The site on this bacterial acylphosphatase posed a mixed chemical problem. A glycine-rich loop exposed backbone polar groups beside an arginine, a helix presented tyrosines among polar and charged side chains, and the chain ended in a phenylalanine. One binder face had to accommodate them all. Every structure and outcome here was computed by a prediction model, and none was checked by experiment.

Target sequence: MKRFRAVVRGRVQGVGFRYYTQEKAMSLGLVGYVRNRPDRTVEVIAEGPADTMEEFLRWLHQGPSSASVTRVHVYWQTPQYEFDTFEVRF

Starting minibinder, 89 residues: GTYRFIFENGKIIKDYGPNAAANSKIRKVLTNEEIRAVLDEYSKQGYRIVALYIKDDNAFLMFVDEKGNDLAVKFYLEDGKLKKKLEPQ

Computed backbone of the complex, before any changes:
Amino acid sequence: MKRFRAVVRGRVQGVGFRYYTQEKAMSLGLVGYVRNRPDRTVEVIAEGPADTMEEFLRWLHQGPSSASVTRVHVYWQTPQYEFDTFEVRF
Amino acid sequence: GTYRFIFENGKIIKDYGPNAAANSKIRKVLTNEEIRAVLDEYSKQGYRIVALYIKDDNAFLMFVDEKGNDLAVKFYLEDGKLKKKLEPQ
């Protein structure tokens, strides 16, 4: 079981990123959330099995075709087991 | 948590949330007519609705256009009255 907080930079707000991130995370059985931040980045908190988490992180570096991801800053954390789904937060 | 509903032709066709979303104050006052009015407004700009999210007596209608641009309209209660605004982020 692993957890990370990722900060996604680039042209990543207003381009469907939150919607497609939720779809991808749910398809992988991951829990957590995605939200826009005031500094124009996207924050992702995710928890799940190590291999699935690595797949999700690779996806975040690409993003949906409508987005232009330039960098993903990843902060690995101790799992908190605080989520039961993957949600979009506003 | 956050609840998700899927729309087709202005009607909710799937409900992914637990029964708690059905009991929220906002869910009780947010009508299909209110949803359709917002749908009509943003469809003129090339958007389609992809989901409704409900949390803490707020509802968010998320829209995406064919280029992948997104926006959300927030519904909230102010003095018991339904209000709406464009999500600021």
């Amino acid at each position: 079981m692993k957890r990370f907080r990722a900060v996604v930079r680039g042209r990543v707000q207003g381009v469907g990123f939150r919607y497609y991130t939720q779809e991808k995370a749910m398809s992988l059985g991951l829990v957590g959330y995605v939200r826009n931040r005031p500094d124009r980045t996207v924050e992702v908190i995710a928890e799940g099995p190590a291999d699935t988490m690595e797949e999700f992180l690779r996806w975040l570096h690409q993003g949906p075709s409508s987005a232009s991801v330039t960098r993903v800053h990843v902060y690995w954390q101790t799992p908190q087991y605080e989520f039961d789904t993957f949600e979009v937060r506003f | 948590g956050t609840y998700r509903f899927i729309f087709e032709n202005g009607k909710i066709i799937k409900d992914y949330g637990p029964n708690a979303a059905a009991n929220s104050k906002i869910r009780k006052v947010l009508t299909n007519e209110e949803i359709r009015a917002v749908l009509d407004e943003y469809s003129k700009q090339g958007y389609r609705i992809v989901a409704l999210y409900i949390k803490d007596d707020n509802a968010f209608l998320m829209f995406v256009d064919e280029k992948g641009n997104d926006l959300a309209v927030k519904f909230y209660l102010e003095d018991g009255k339904l209000k709406k605004k464009l999500e600021p982020q």

The binder approached with its β-sheet. Its D70 met the target's G14–G16 loop, its central strands faced target Y19 and F90, and its R4 formed a salt bridge with target E23.

## Trial 1: position 70

With D to Y at position 70, the binder was predicted to bind less readily. The aspartate, on strand 5, had hydrogen-bonded to the backbone of target V15 and G16 and paired with R18. Tyrosine gave no reliable pose, plausibly because a bulky neutral ring could not replace a compact anion.

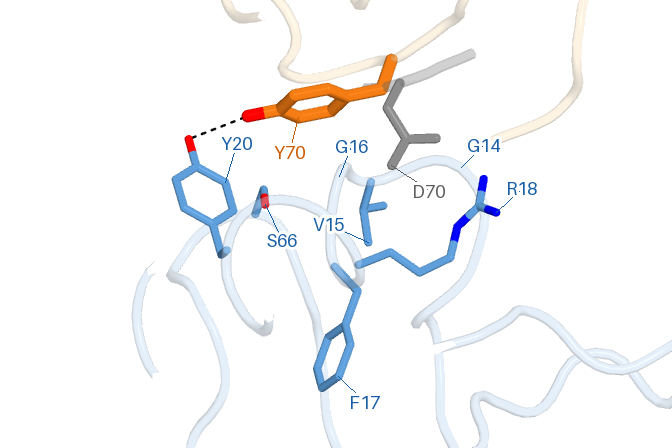
D to Y at position 70 near target G14, V15, G16 and R18, with the old side chain gray, the new one orange and target residues blue. The close-ups each come from a single predicted structure, whose polar contacts are dashed; the text goes by what most predictions agree on, which may be fewer bonds.

## Trial 2: positions 2, 60 and 62

T to V at position 2, F to Y at 60 and M to D at 62 produced looser predicted binding than the incumbent, the best design so far. The original residues had touched target E87, F90 and R18; the variant could not be placed confidently. Adding polarity beside F90 may have been costly, but no mutation was isolated.

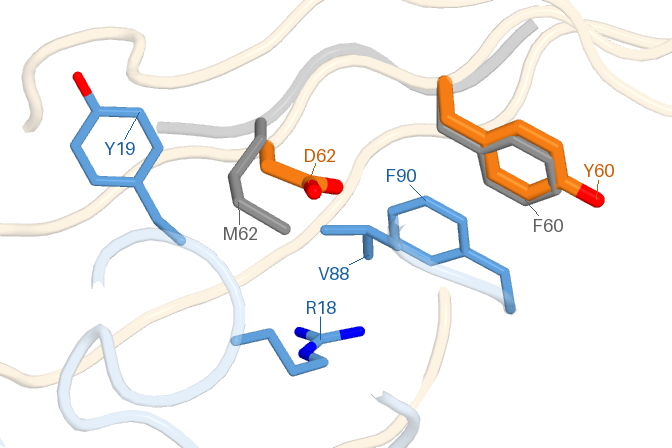
M to D at position 62 and F to Y at 60, overlaid on the earlier pose near target R18, Y19 and F90.

## Trial 3: positions 1 and 72

The expected effect on affinity of G to Y at position 1 and A to V at 72 was beneficial. Binder residue 1 still only grazed target E87, while residue 72, on strand 5, still lay against target F90. Valine may have filled that space better, though the pair was not separated. Both were carried forward.

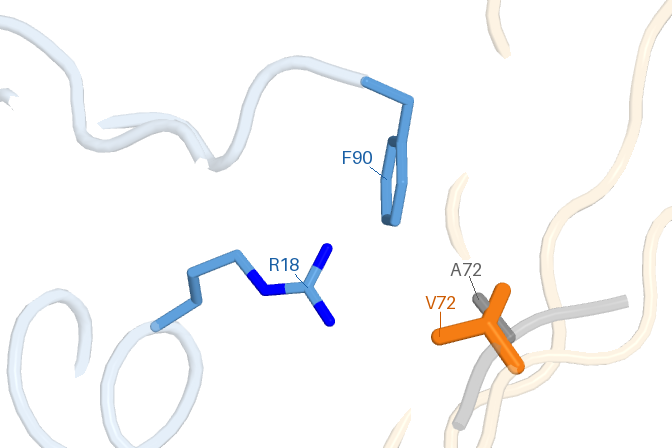
A to V at position 72 beside target R18 and F90.

## Trial 4: position 70

Carrying D to S at position 70, the binder was predicted to bind far less readily. No dependable pose emerged. Serine, though small and polar, lacked the charge to pair with target R18. Together with the tyrosine result, this suggested that the loop favored the carboxylate itself.

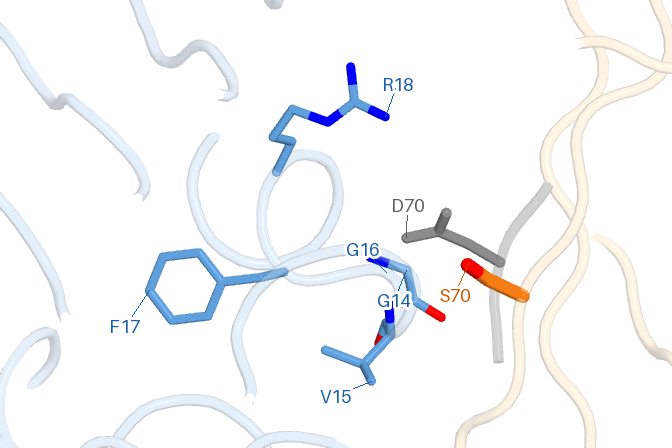
D to S at position 70 beside target G14 through R18.

## Trial 5: positions 2, 6 and 51

T to V at position 2, I to T at 6 and A to F at 51 gave much looser modelled binding than the incumbent. Binder T2 had hydrogen-bonded to target E87, binder A51 had rested on target Y19, and binder I6 had lacked a steady partner. Without a trustworthy pose, the contacts could not identify the cause.

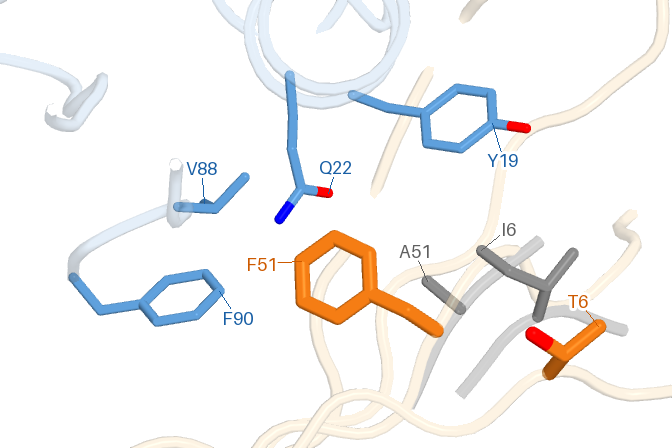
A to F at position 51 and I to T at 6 near target Y19, Q22 and F90.

## Trial 6: position 51

The computed effect on affinity of A to F at position 51 alone was strongly detrimental. The pose was again uncertain, so this mutation sufficed for a loss like the previous one. The alanine methyl on strand 3 had fitted against target Y19, where a phenyl ring probably lacked room.

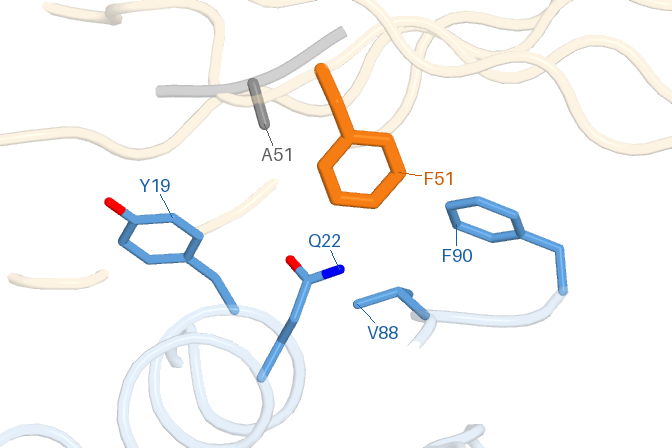
A to F at position 51 near target Y19, Q22, V88 and F90.

## Trial 7: positions 64 and 89

With V to M at position 64 and Q to N at 89, the binder was predicted to bind more readily. On strand 4, valine had only brushed target Y20, whereas the longer methionine lay against Y19 and Y20. The binder's last residue, previously in glancing contact, now met target Q13 and made a backbone hydrogen bond with N36. Either gain could have outweighed a hydrogen bond lost between binder T2 and target E87. Both mutations were kept.

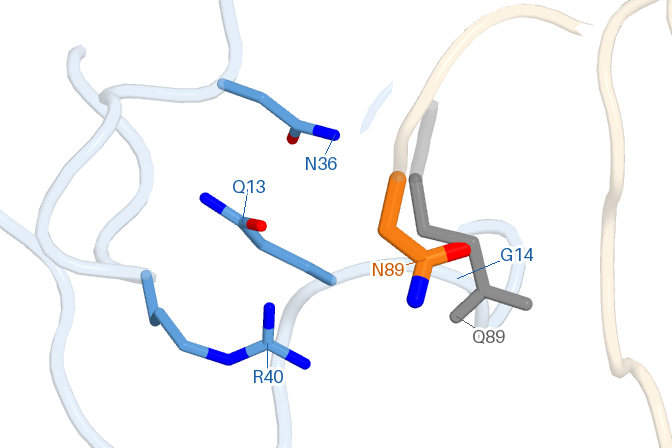
Q to N at position 89 near target Q13, G14 and N36.

## Trial 8: positions 53, 60 and 67

Against the incumbent, Y to H at position 53, F to Q at 60 and K to F at 67 produced far looser predicted binding. Binder residues 53 and 60 still touched target F90, but 53 lost V88, and loop residue 67 still scarcely reached target S66. Binder T2 also lost its hydrogen bonds to target E87 and V88. Smaller, more polar groups around F90 were a plausible but untested cause.

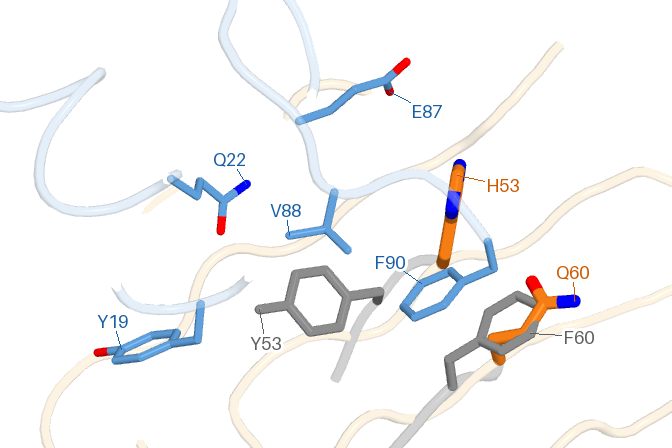
Y to H at position 53 and F to Q at 60 near target Q22, V88 and F90.

## Trial 9: positions 2, 6 and 31

For T to V at position 2, I to T at 6 and T to S at 31, the expected effect on affinity was beneficial. Binder V2 stayed against target E87 without threonine's hydrogen bonds, and binder G68 lost its backbone bond to target G16. In exchange, binder T6 on strand 1 reached target Y19, binder R4 bonded to that tyrosine's backbone, and binder M64 met target G16. Helical position 31 stayed off the interface. Closer engagement of Y19 may have repaid the losses, and all three mutations were retained.

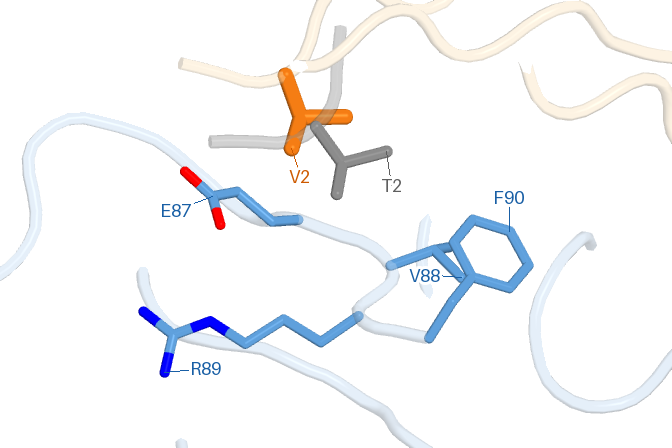
T to V at position 2 beside target E87 through F90.

## Trial 10: position 15

After D to A at position 15, the binder was predicted to bind more readily. Neither side chain on strand 2 touched the target steadily, so direct contacts did not explain the gain. Aspartate's generally poor fit in β-strands offered one possible reason. The alanine joined the incumbent.

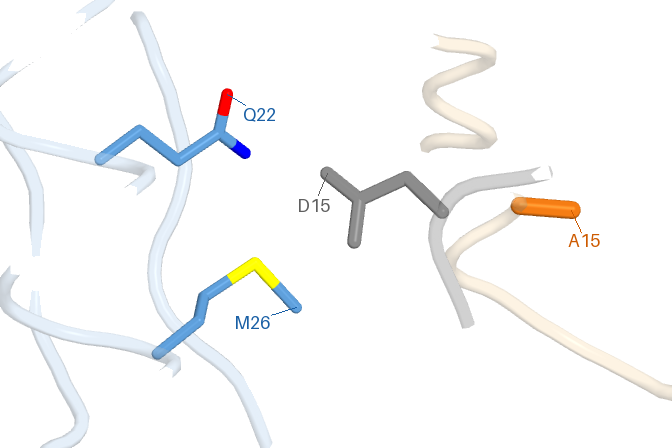
D to A at position 15, with target Q22 and M26.

## Trial 11: positions 53, 54 and 79

Y to F at position 53, I to L at 54 and D to N at 79 yielded looser computed binding than the incumbent. Phenylalanine on strand 3 kept contact with target V88 and F90 but lacked the hydroxyl that had bonded to Q22. The other positions had no steady target contact, making that bond the likeliest explanation.

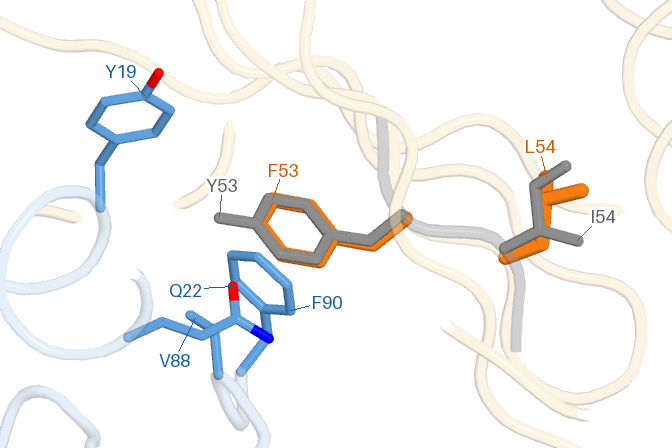
Y to F at position 53 and I to L at 54, with target Q22, V88 and F90.

## Trial 12: positions 51 and 72

The modelled effect on affinity of A to F at position 51 and V to A at 72 was strongly detrimental. Binder residue 51 left target Y19 for V88 and F90, while residue 72 still touched F90. Binder R4 also lost Y19. A new salt bridge from the binder's E87 to target R18 apparently did not compensate.

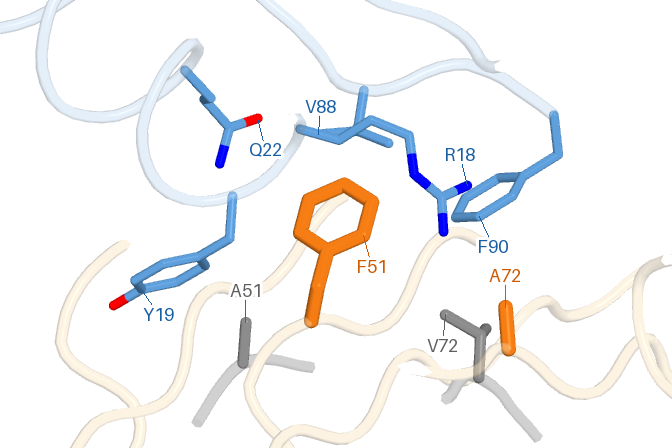
A to F at position 51 and V to A at 72 near target R18, Y19 and F90.

## Trial 13: positions 51 and 53

With A to F at position 51 and Y to F at 53, the binder was expected to bind far less readily. Both rings settled on target F90, giving up contacts with Y19, Q22 and V88. Binder R4 lost target Y19 and paired with target E87, suggesting that the sheet had shifted.

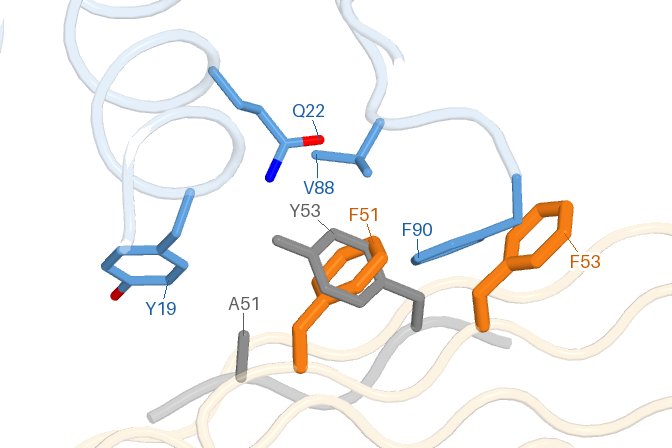
A to F at position 51 and Y to F at 53 near target Y19, Q22 and F90.

## Trial 14: positions 51, 53 and 85

A to F at position 51, Y to F at 53 and K to E at 85 produced looser predicted binding than the incumbent. The contacts rearranged as in the preceding trial. Binder residue 85, on strand 6, had no steady target partner, leaving the smaller loss unexplained.

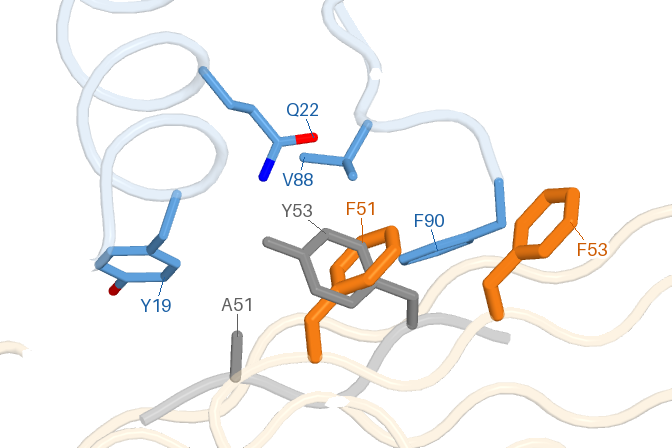
A to F at position 51 and Y to F at 53 beside target Y19, V88 and F90.

## Trial 15: position 51

On the updated incumbent, the expected effect on affinity of A to F at position 51 alone was detrimental. The ring met target F90 instead of Y19, binder R4 lost Y19 too, and binder V2 left target E87. The penalty was milder than in trial 6, but again suggested that bulk here disturbed the fit around Y19.

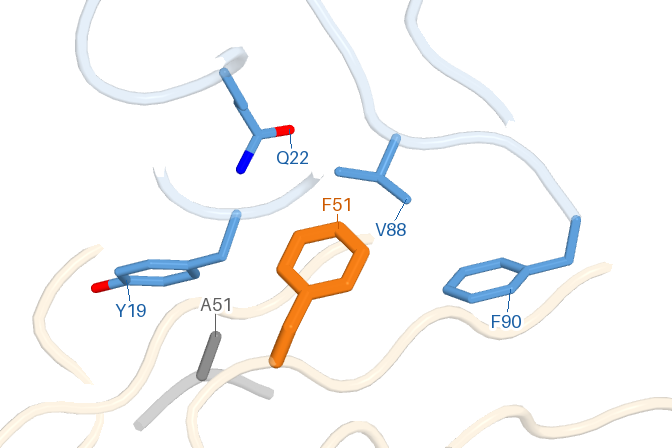
A to F at position 51 among target Y19, Q22, V88 and F90.

## Trial 16: positions 53 and 79

Given Y to F at position 53 and D to N at 79, the binder was predicted to bind less readily. Loop position 79 remained off the interface, while residue 53 again lost its bond to target Q22. Hydrogen bonds from binder R4 to target Y19 and binder Y16 to target E23 also disappeared, so the hydroxyl may have supported a wider polar network.

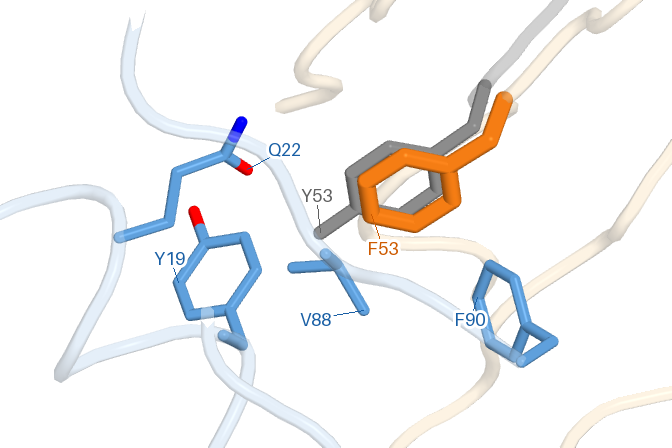
Y to F at position 53 near target Y19, Q22 and F90.

## Trial 17: positions 44 and 51

Compared with the incumbent, K to A at position 44 and A to F at 51 gave much looser modelled binding. Position 44, on helix 2, made no steady target contact. Binder F51 lost target Y19 and only skimmed Q22, binder T6 also lost Y19, and binder R4 lost its salt bridge to target E23. Crowding at 51 again seemed likely.

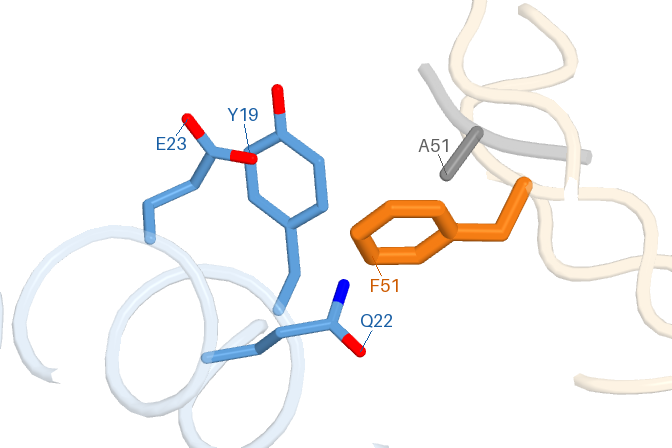
A to F at position 51 near target Y19, Q22 and E23.

## Trial 18: positions 44 and 53

The computed effect on affinity of K to A at position 44 and Y to F at 53 was detrimental. Position 44 stayed off the interface, residue 53 kept target V88 and F90 but lost Q22, and binder V2 left target E87. Although never tested alone, removing this hydroxyl accompanied a loss every time.

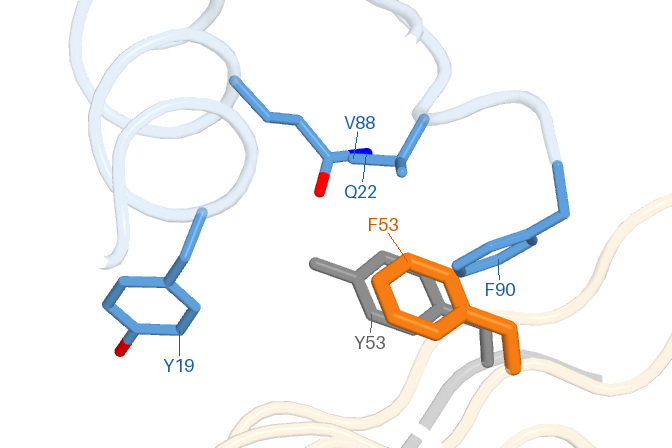
Y to F at position 53 beside target Q22, V88 and F90.

## The resulting design

The best design was the incumbent from trial 10, predicted to bind far better than the start. It combined the mutations of trials 3, 7, 9 and 10.

Final sequence: YVYRFTFENGKIIKAYGPNAAANSKIRKVLSNEEIRAVLDEYSKQGYRIVALYIKDDNAFLMFMDEKGNDLVVKFYLEDGKLKKKLEPN

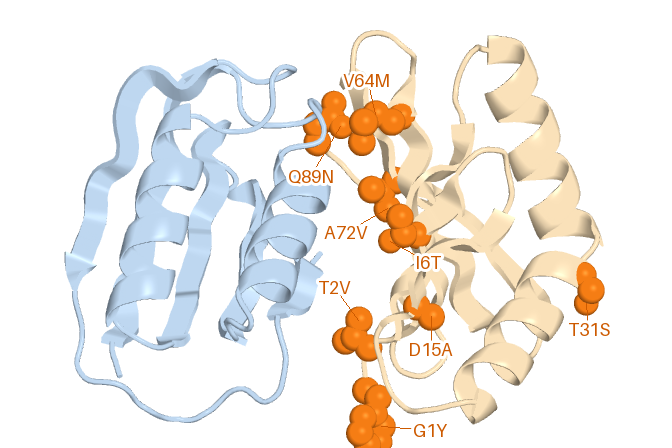
The whole final complex, with the target pale blue, the binder pale orange and side chains that differ from the start as orange spheres.

## What the predictions favored

The predictions favored aspartate at binder position 70, bonding to the target's G14–G16 backbone and pairing with R18. Around target Y19, they favored a small alanine at 51, surrounded by binder T6, V50, M62 and a long, flexible M64. Target F90 was best served by hydrophobic binder residues at 60 and 72 and by tyrosine at 53, whose hydroxyl also reached target Q22. Binder R4, K14 and Y16 supplied positive charge and hydrogen bonding for target E23. Several of these preferences rested on grouped mutations or modelled contacts alone.

The clearest changes to avoid were removing the carboxylate at 70 and placing a bulky ring at 51. With less certainty, the predictions also disfavored dropping the hydroxyl at 53 or making the binder's hydrophobic patch around target F90 more polar.